The target is a bacterial DUF3223 domain-containing protein.

Target sequence: MPAKPVEIGSLSFARKGDANDFFRDMLYKYELGDKVTSKDAEILTHLMHMHPEATEKIGPGIESFSVRTADYGTRCFWVNRVDGTTEKFSFRACY

Starting minibinder: HLSSEERRRLEREVARIIRRQIREAIEDGSPEYYRRVEEHMENSDVVEHFARKVVNGEMSVISAAAFALDNIEAAIMAEDAAAALQ

In silico complex, binder last:
Amino acid sequence: MPAKPVEIGSLSFARKGDANDFFRDMLYKYELGDKVTSKDAEILTHLMHMHPEATEKIGPGIESFSVRTADYGTRCFWVNRVDGTTEKFSFRACY
Amino acid sequence: HLSSEERRRLEREVARIIRRQIREAIEDGSPEYYRRVEEHMENSDVVEHFARKVVNGEMSVISAAAFALDNIEAAIMAEDAAAALQ
């Protein structure tokens, strides 16, 4: 069965599993509470716009991203909005 | 206002949807990965946990399925790390 390619900004992955590896590696290189670097934030901005709920997650606008825990204790990315509010998302939901 | 029975029925219906979405999300993975994800869905309450969040209005079913899979992947990573220490 052919895998579906995943395109995120200028990044291209032959299959979802490769994209999963890339974003898992990005996520786990940070400590909890860390703000994501400008380079990674650019990639995550493209990714965030692919989320089925992008409008709700982005709200008034993206300022930055952080790595924090989600409800079940799992590490995930959080969008920091320009109005100071935050919201969690799963990178897996974006593709 | 939902009765306890109505809430439990709705939670089961949402859990079924979450499992279906997880299966769709991993359908291009290896048969072994698929089997390990199925085992975690069967042997833990992770899906039921997120189903309750959806019924409580705390998140969408799309987000719940993705977060549930995130948790399962973390558990698989922990198992693999433990095996590598042998």

All structures here were predicted, and each binding outcome was computed from them rather than measured.

## Round 1: Asn71 to Asp

Mutating the binder's Asn71 to Asp left predicted binding about the same. Both side chains, on helix 4, packed against the target's Tyr72 and hydrogen-bonded to its Thr74. Asp is nearly the same shape as Asn and can also accept a hydrogen bond, which probably explains the tolerance. The starting design remained the current lead.

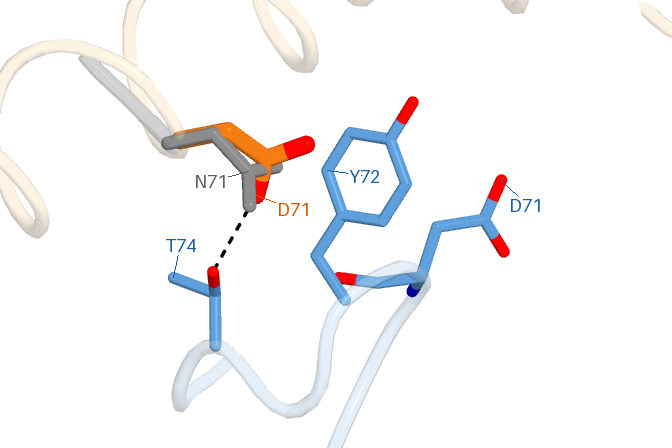
Asn71 to Asp beside the target's Asp71, Tyr72 and Thr74, with the old side chain gray, the new one orange and target residues blue. Throughout, dashed lines are the polar contacts of just the one model drawn; the text follows the consensus of the predictions, so the two can differ.

## Round 2: Glu73 to Arg

With Arg in place of the binder's Glu73, the design was predicted to bind much more weakly. Glu had rested against the target's Arg92. Arg did too, but it brought two positive charges together, and repulsion is the likely cost. Glu stayed.

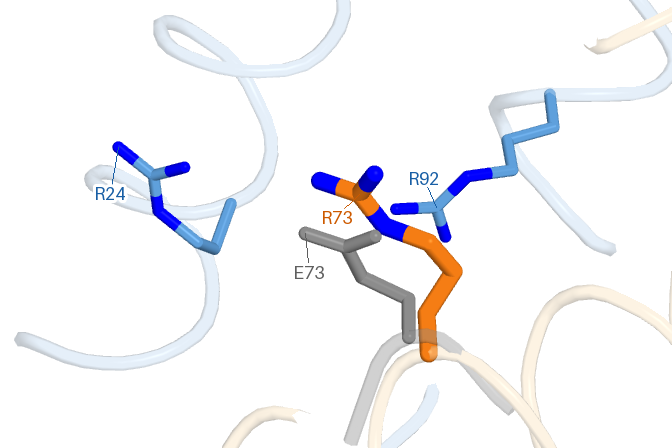
Glu73 to Arg, with the target's Arg24 and Arg92.

## Round 3: Ala66 to Gly and Phe67 to Leu

Changing the binder's Ala66 to Gly and Phe67 to Leu produced a large predicted loss. Gly gave up Ala's packing on the target's Ala93, though its backbone hydrogen-bonded to Ser90. Phe had covered the target's Cys76, Lys88, Phe89 and Ser90, whereas Leu reached only Lys88 and Ser90. Gly also tends to loosen helices, so either mutation could have been responsible. Neither was kept.

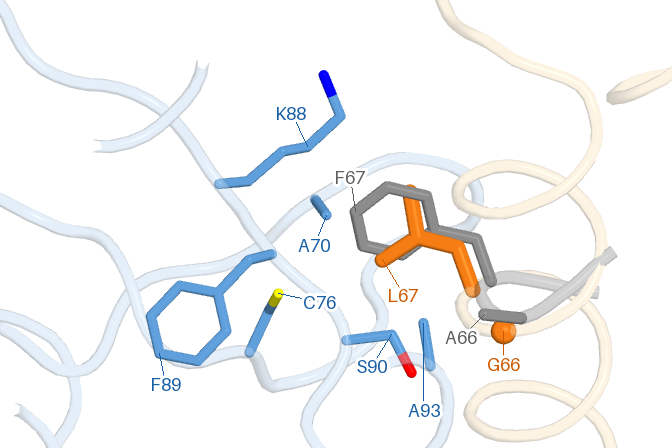
Ala66 to Gly and Phe67 to Leu, with the target's Cys76, Lys88, Phe89, Ser90 and Ala93.

## Round 4: Ala66 to Ser

The binder's Ala66 to Ser mutation made little difference in silico. Ser packed on the target's Ala93 just as Ala had, suggesting that a small side chain fits here even with a hydroxyl attached. The current lead kept Ala.

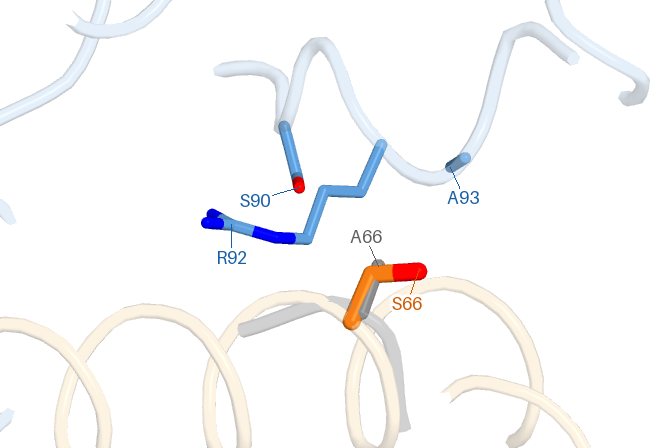
Ala66 to Ser, near the target's Ser90, Arg92 and Ala93.

## Round 5: Phe67 to Ile

Replacing the binder's Phe67 with Ile left the complex about as stable in the prediction. Ile held on to the target's Lys88 and picked up Thr74, but lost Cys76, Phe89 and Ser90. The contacts do not explain why this cost so little, but an aromatic ring appeared not to be essential. Phe was retained.

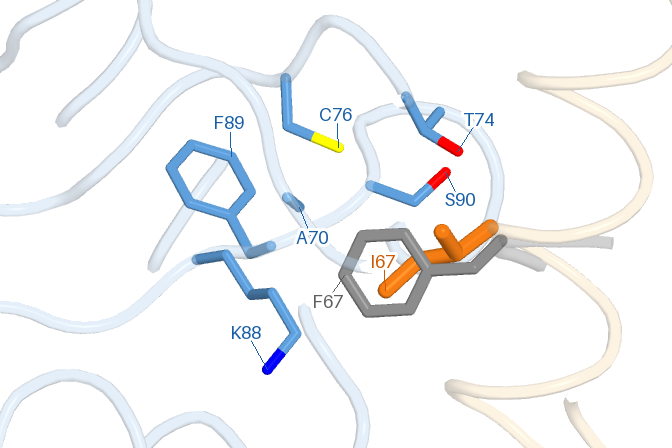
Phe67 to Ile, with the target's Thr74, Cys76, Lys88, Phe89 and Ser90.

## Round 6: Asp70 to Leu

The design with Leu for the binder's Asp70 underperformed in silico. Asp, on helix 4, had hydrogen-bonded to the target's Ser90 and formed a salt bridge with Arg92. Leu can do neither, and packed instead on the target's Thr74, Cys76 and Phe91. That hydrophobic contact apparently fell short of replacing the polar bonds, and Asp stayed.

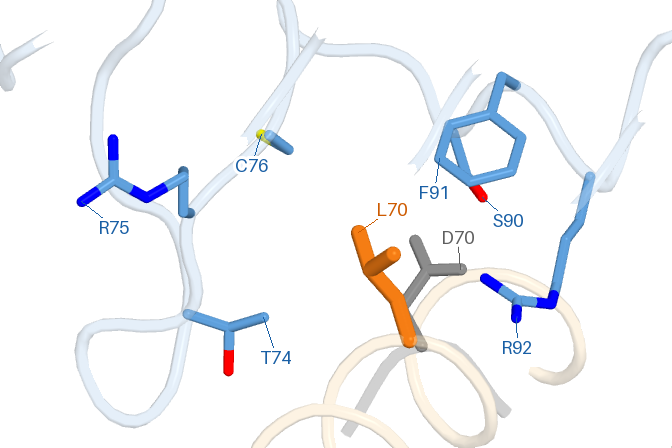
Asp70 to Leu, among the target's Thr74, Cys76, Ser90, Phe91 and Arg92.

## Round 7: Phe50 to Tyr

Mutating the binder's Phe50 to Tyr gave a predicted gain. On helix 3, Phe had packed against the target's Tyr72, while Tyr lay against the neighboring Asp71. A ring carrying a hydroxyl may suit this partly polar loop better, although no new hydrogen bond was evident in this model. The Tyr50 design became the current lead.

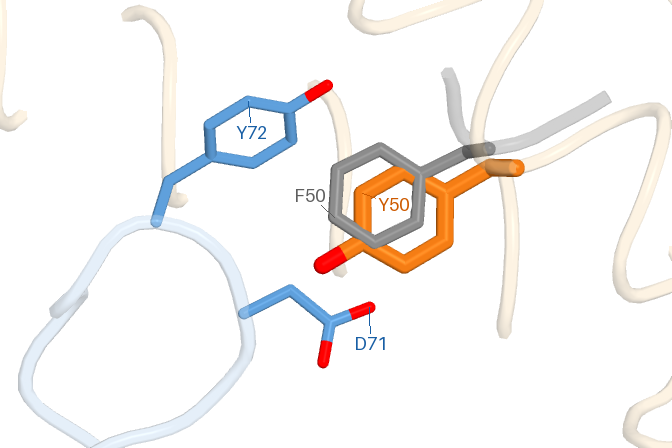
Phe50 to Tyr, beside the target's Asp71 and Tyr72.

## Round 8: Asn71 to Val and Glu73 to Tyr

Together, the binder mutations Asn71 to Val and Glu73 to Tyr were predicted to destabilize the complex. Val packed on the target's Tyr72 and Thr74 but could not make Asn's hydrogen bond to Thr74. In the current lead, Glu73 formed salt bridges with the target's Arg24 and Arg92. Tyr touched both and hydrogen-bonded to Arg24, but offered no countercharge. Either loss could have mattered, and both mutations were dropped.

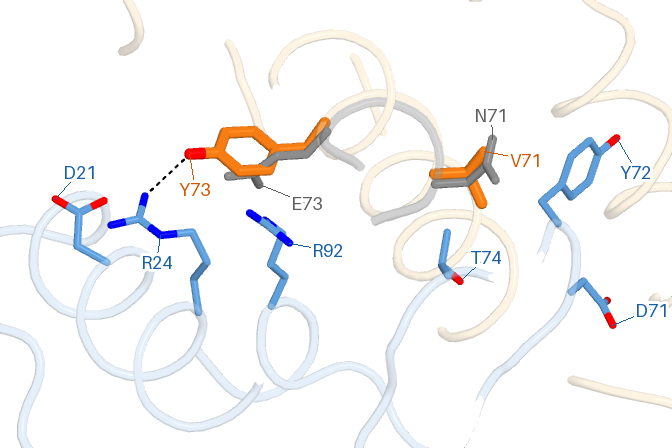
Asn71 to Val and Glu73 to Tyr, with the target's Arg24, Tyr72, Thr74 and Arg92.

## Round 9: Asp45 to Leu and Phe67 to Glu

A binder with Asp45 changed to Leu and Phe67 to Glu underperformed badly in silico. Asp45, on helix 3, had hydrogen-bonded to the target's Tyr72, which Leu only grazed. Glu67 formed a salt bridge with the target's Lys88, but gave up Phe's packing on Phe89 and Ser90 and sat near the like-charged Asp71. The new salt bridge seemingly could not offset the combined damage, so the current lead stood.

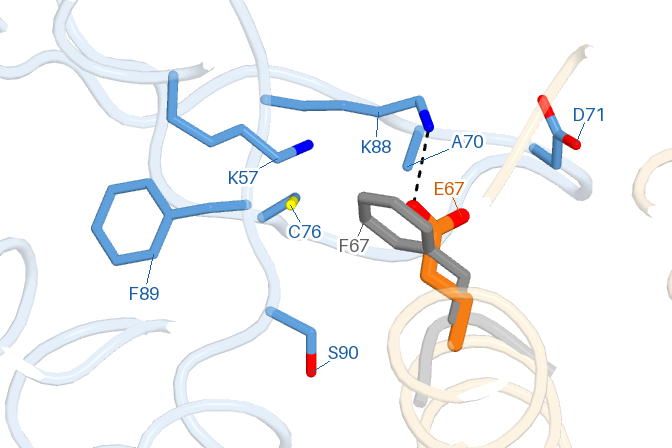
Phe67 to Glu, with the target's Asp71, Lys88, Phe89 and Ser90.

## Round 10: Asp70 to Gln

Binding was predicted to be far weaker when the binder's Asp70 became Gln. The longer, neutral side chain lost the bonds to the target's Ser90 and Arg92 and merely brushed the surrounding surface. The binder's Asn71 also lost its hydrogen bond to the target's Thr74. Taken with Leu, this suggested that the site needs Asp's charge and short reach, not simply polarity. Asp was kept.

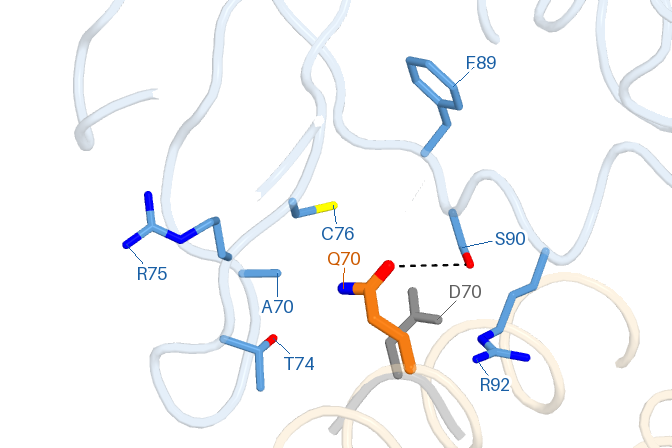
Asp70 to Gln, near the target's Thr74, Cys76, Ser90 and Arg92.

## Round 11: Glu27 to Val and Glu73 to Asp

The design combining binder mutations Glu27 to Val and Glu73 to Asp outperformed the current lead in silico. Glu27, in a loop, had only skimmed the target's Met1, and Val made no lasting contact. Asp73 preserved the salt bridges to the target's Arg24 and Arg92 and added packing on Arg92. A snugger fit of the shorter acid is plausible, but neither mutation was tested alone. Both were carried forward.

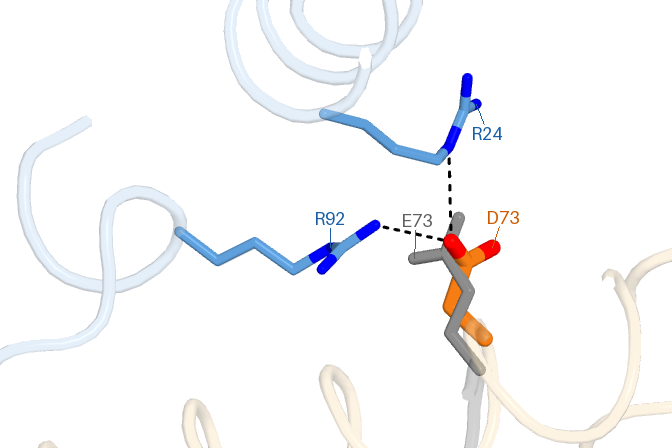
Glu73 to Asp, with the target's Arg24 and Arg92.

## Round 12: Val46 to Ala and Asn71 to Asp

Pairing Val46 to Ala with Asn71 to Asp in the binder was predicted to destabilize the complex severely. Val46, on helix 3, had packed on the target's Tyr72, and Ala no longer reached it reliably. The binder's Tyr50 lost its packing on that ring too. Asp at position 71 kept the hydrogen bond to the target's Thr74, though not the packing against it. Since Asn71 to Asp had been neutral in an earlier design, suspicion falls on the smaller residue at 46, without proof. Neither was adopted.

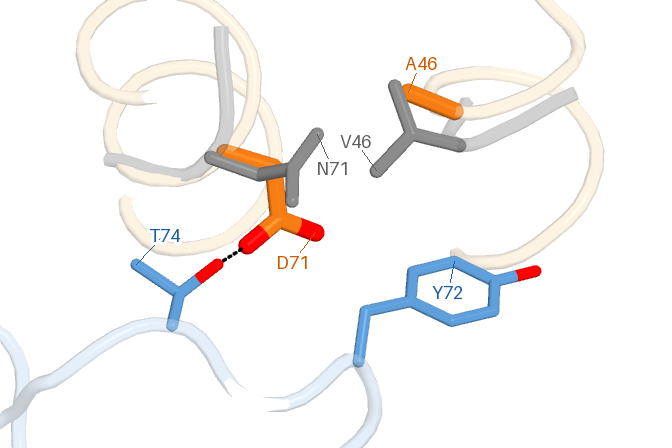
Val46 to Ala and Asn71 to Asp, with the target's Tyr72 and Thr74.

## Round 13: His49 to Phe

With Phe replacing the binder's His49, the design was predicted to bind more tightly. His, on helix 3, had packed only on the target's Tyr72. Phe covered both Tyr72 and Asp71, while the binder's Tyr50 gave up its contact with the latter. The larger, more hydrophobic ring probably buried this loop more effectively. This design became the current lead.

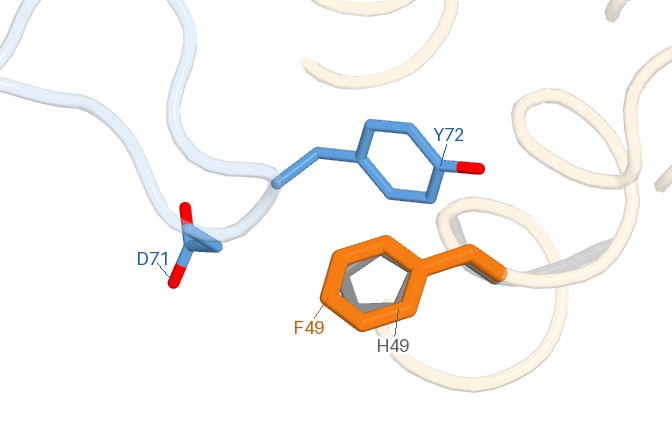
His49 to Phe, against the target's Asp71 and Tyr72.

## Round 14: Arg8 to Leu and Phe67 to Met

Changing the binder's Arg8 to Leu and Phe67 to Met brought a predicted loss. Position 8, on helix 1, had no consistent target contact with either residue. Met67 kept most of Phe's neighbors but missed the target's Ala70, and the binder's Tyr50 lost a hydrogen bond to the backbone of the target's Tyr72. Position 67 was the likelier cause, though this pair could not establish it. Both mutations were discarded.

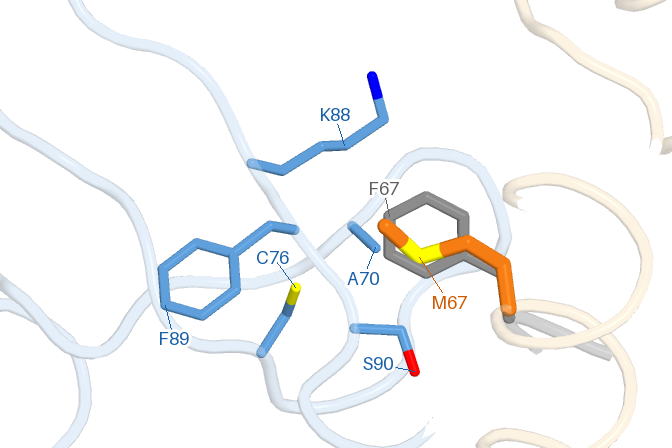
Phe67 to Met, with the target's Ala70, Cys76, Lys88, Phe89 and Ser90.

## Round 15: Ala66 to Arg

Mutating the binder's Ala66 to Arg led to a large predicted loss. Ala had sat against the target's Arg92 and Ala93, but with Arg no reliable bound arrangement emerged, leaving no contacts to interpret. Since Ser had been tolerated, excess bulk or a positive charge beside Arg92 is a reasonable guess. Ala stayed.

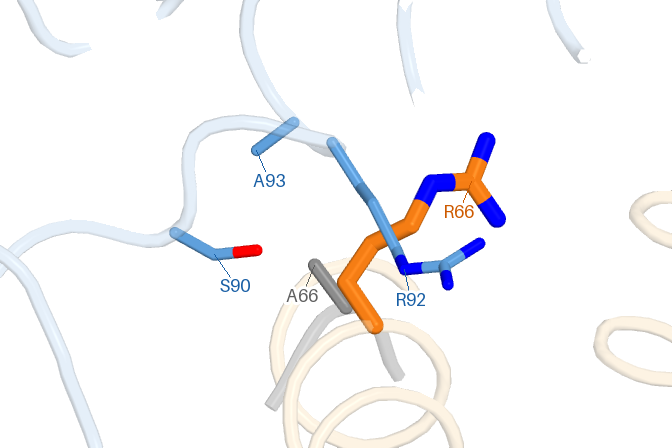
Ala66 to Arg, with the target's Ser90, Arg92 and Ala93.

## Round 16: Phe67 to Met

On its own, the binder's Phe67 to Met mutation was predicted to weaken binding. Met again missed the target's Ala70, and the binder's Tyr50 traded its hydrogen bond with the backbone of the target's Tyr72 for one with Asp71. The Met mutation was thus sufficient for a loss without any change at position 8. Its flexible chain may fill the site less well than the stiffer Phe or Ile. Phe remained.

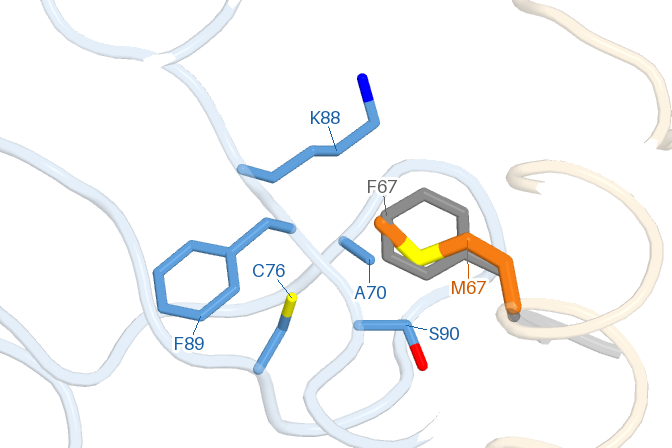
Phe67 to Met, among the target's Ala70, Cys76, Lys88, Phe89 and Ser90.

## The final design and what the target wants

The best design came from round 13 and carried Glu27 to Val, His49 to Phe, Phe50 to Tyr and Glu73 to Asp. It was predicted to bind far more tightly than the start, with a confidently modelled interface.

Final sequence: HLSSEERRRLEREVARIIRRQIREAIVDGSPEYYRRVEEHMENSDVVEFYARKVVNGEMSVISAAAFALDNIDAAIMAEDAAAALQ

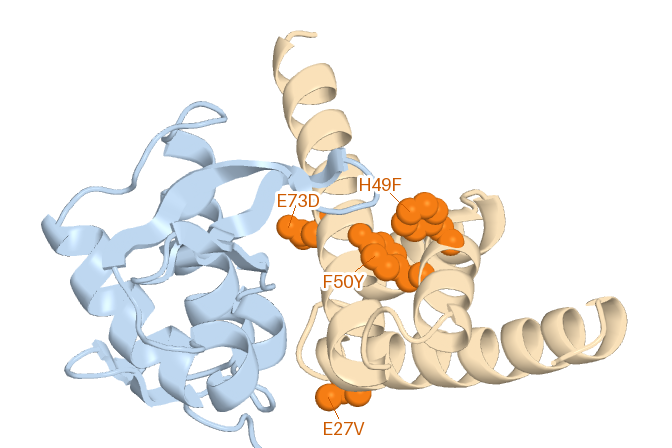
The final complex, with the target pale blue, the binder pale orange and side chains that differ from the start as orange spheres.

On helix 3, the predictions favor enclosing the target's Asp71 and Tyr72, with binder Phe49 and Tyr50 as the aromatic cover and probably Val46 alongside. The binder's Asp45 hydrogen-bonds to Tyr72, and its Lys53 pairs with Asp71.

On helix 4, they favor acids facing the target's arginines: Asp70 for Ser90 and Arg92, and Asp or Glu at 73 for Arg24 and Arg92. Binder position 66 suits a small residue such as Ala or Ser, position 67 suits Phe or Ile, and position 71 accepts Asn or Asp as a partner for the target's Thr74. The binder's Ser60, Ile62, Ser63, Leu69 and Met77 complete the interface but were never varied.

The predictions argue against Arg at binder positions 66 or 73, neutral replacements for Asp70, and Met at 67. Shrinking Val46 and putting an acid at 67 also look unfavorable, though each was tested only alongside another mutation.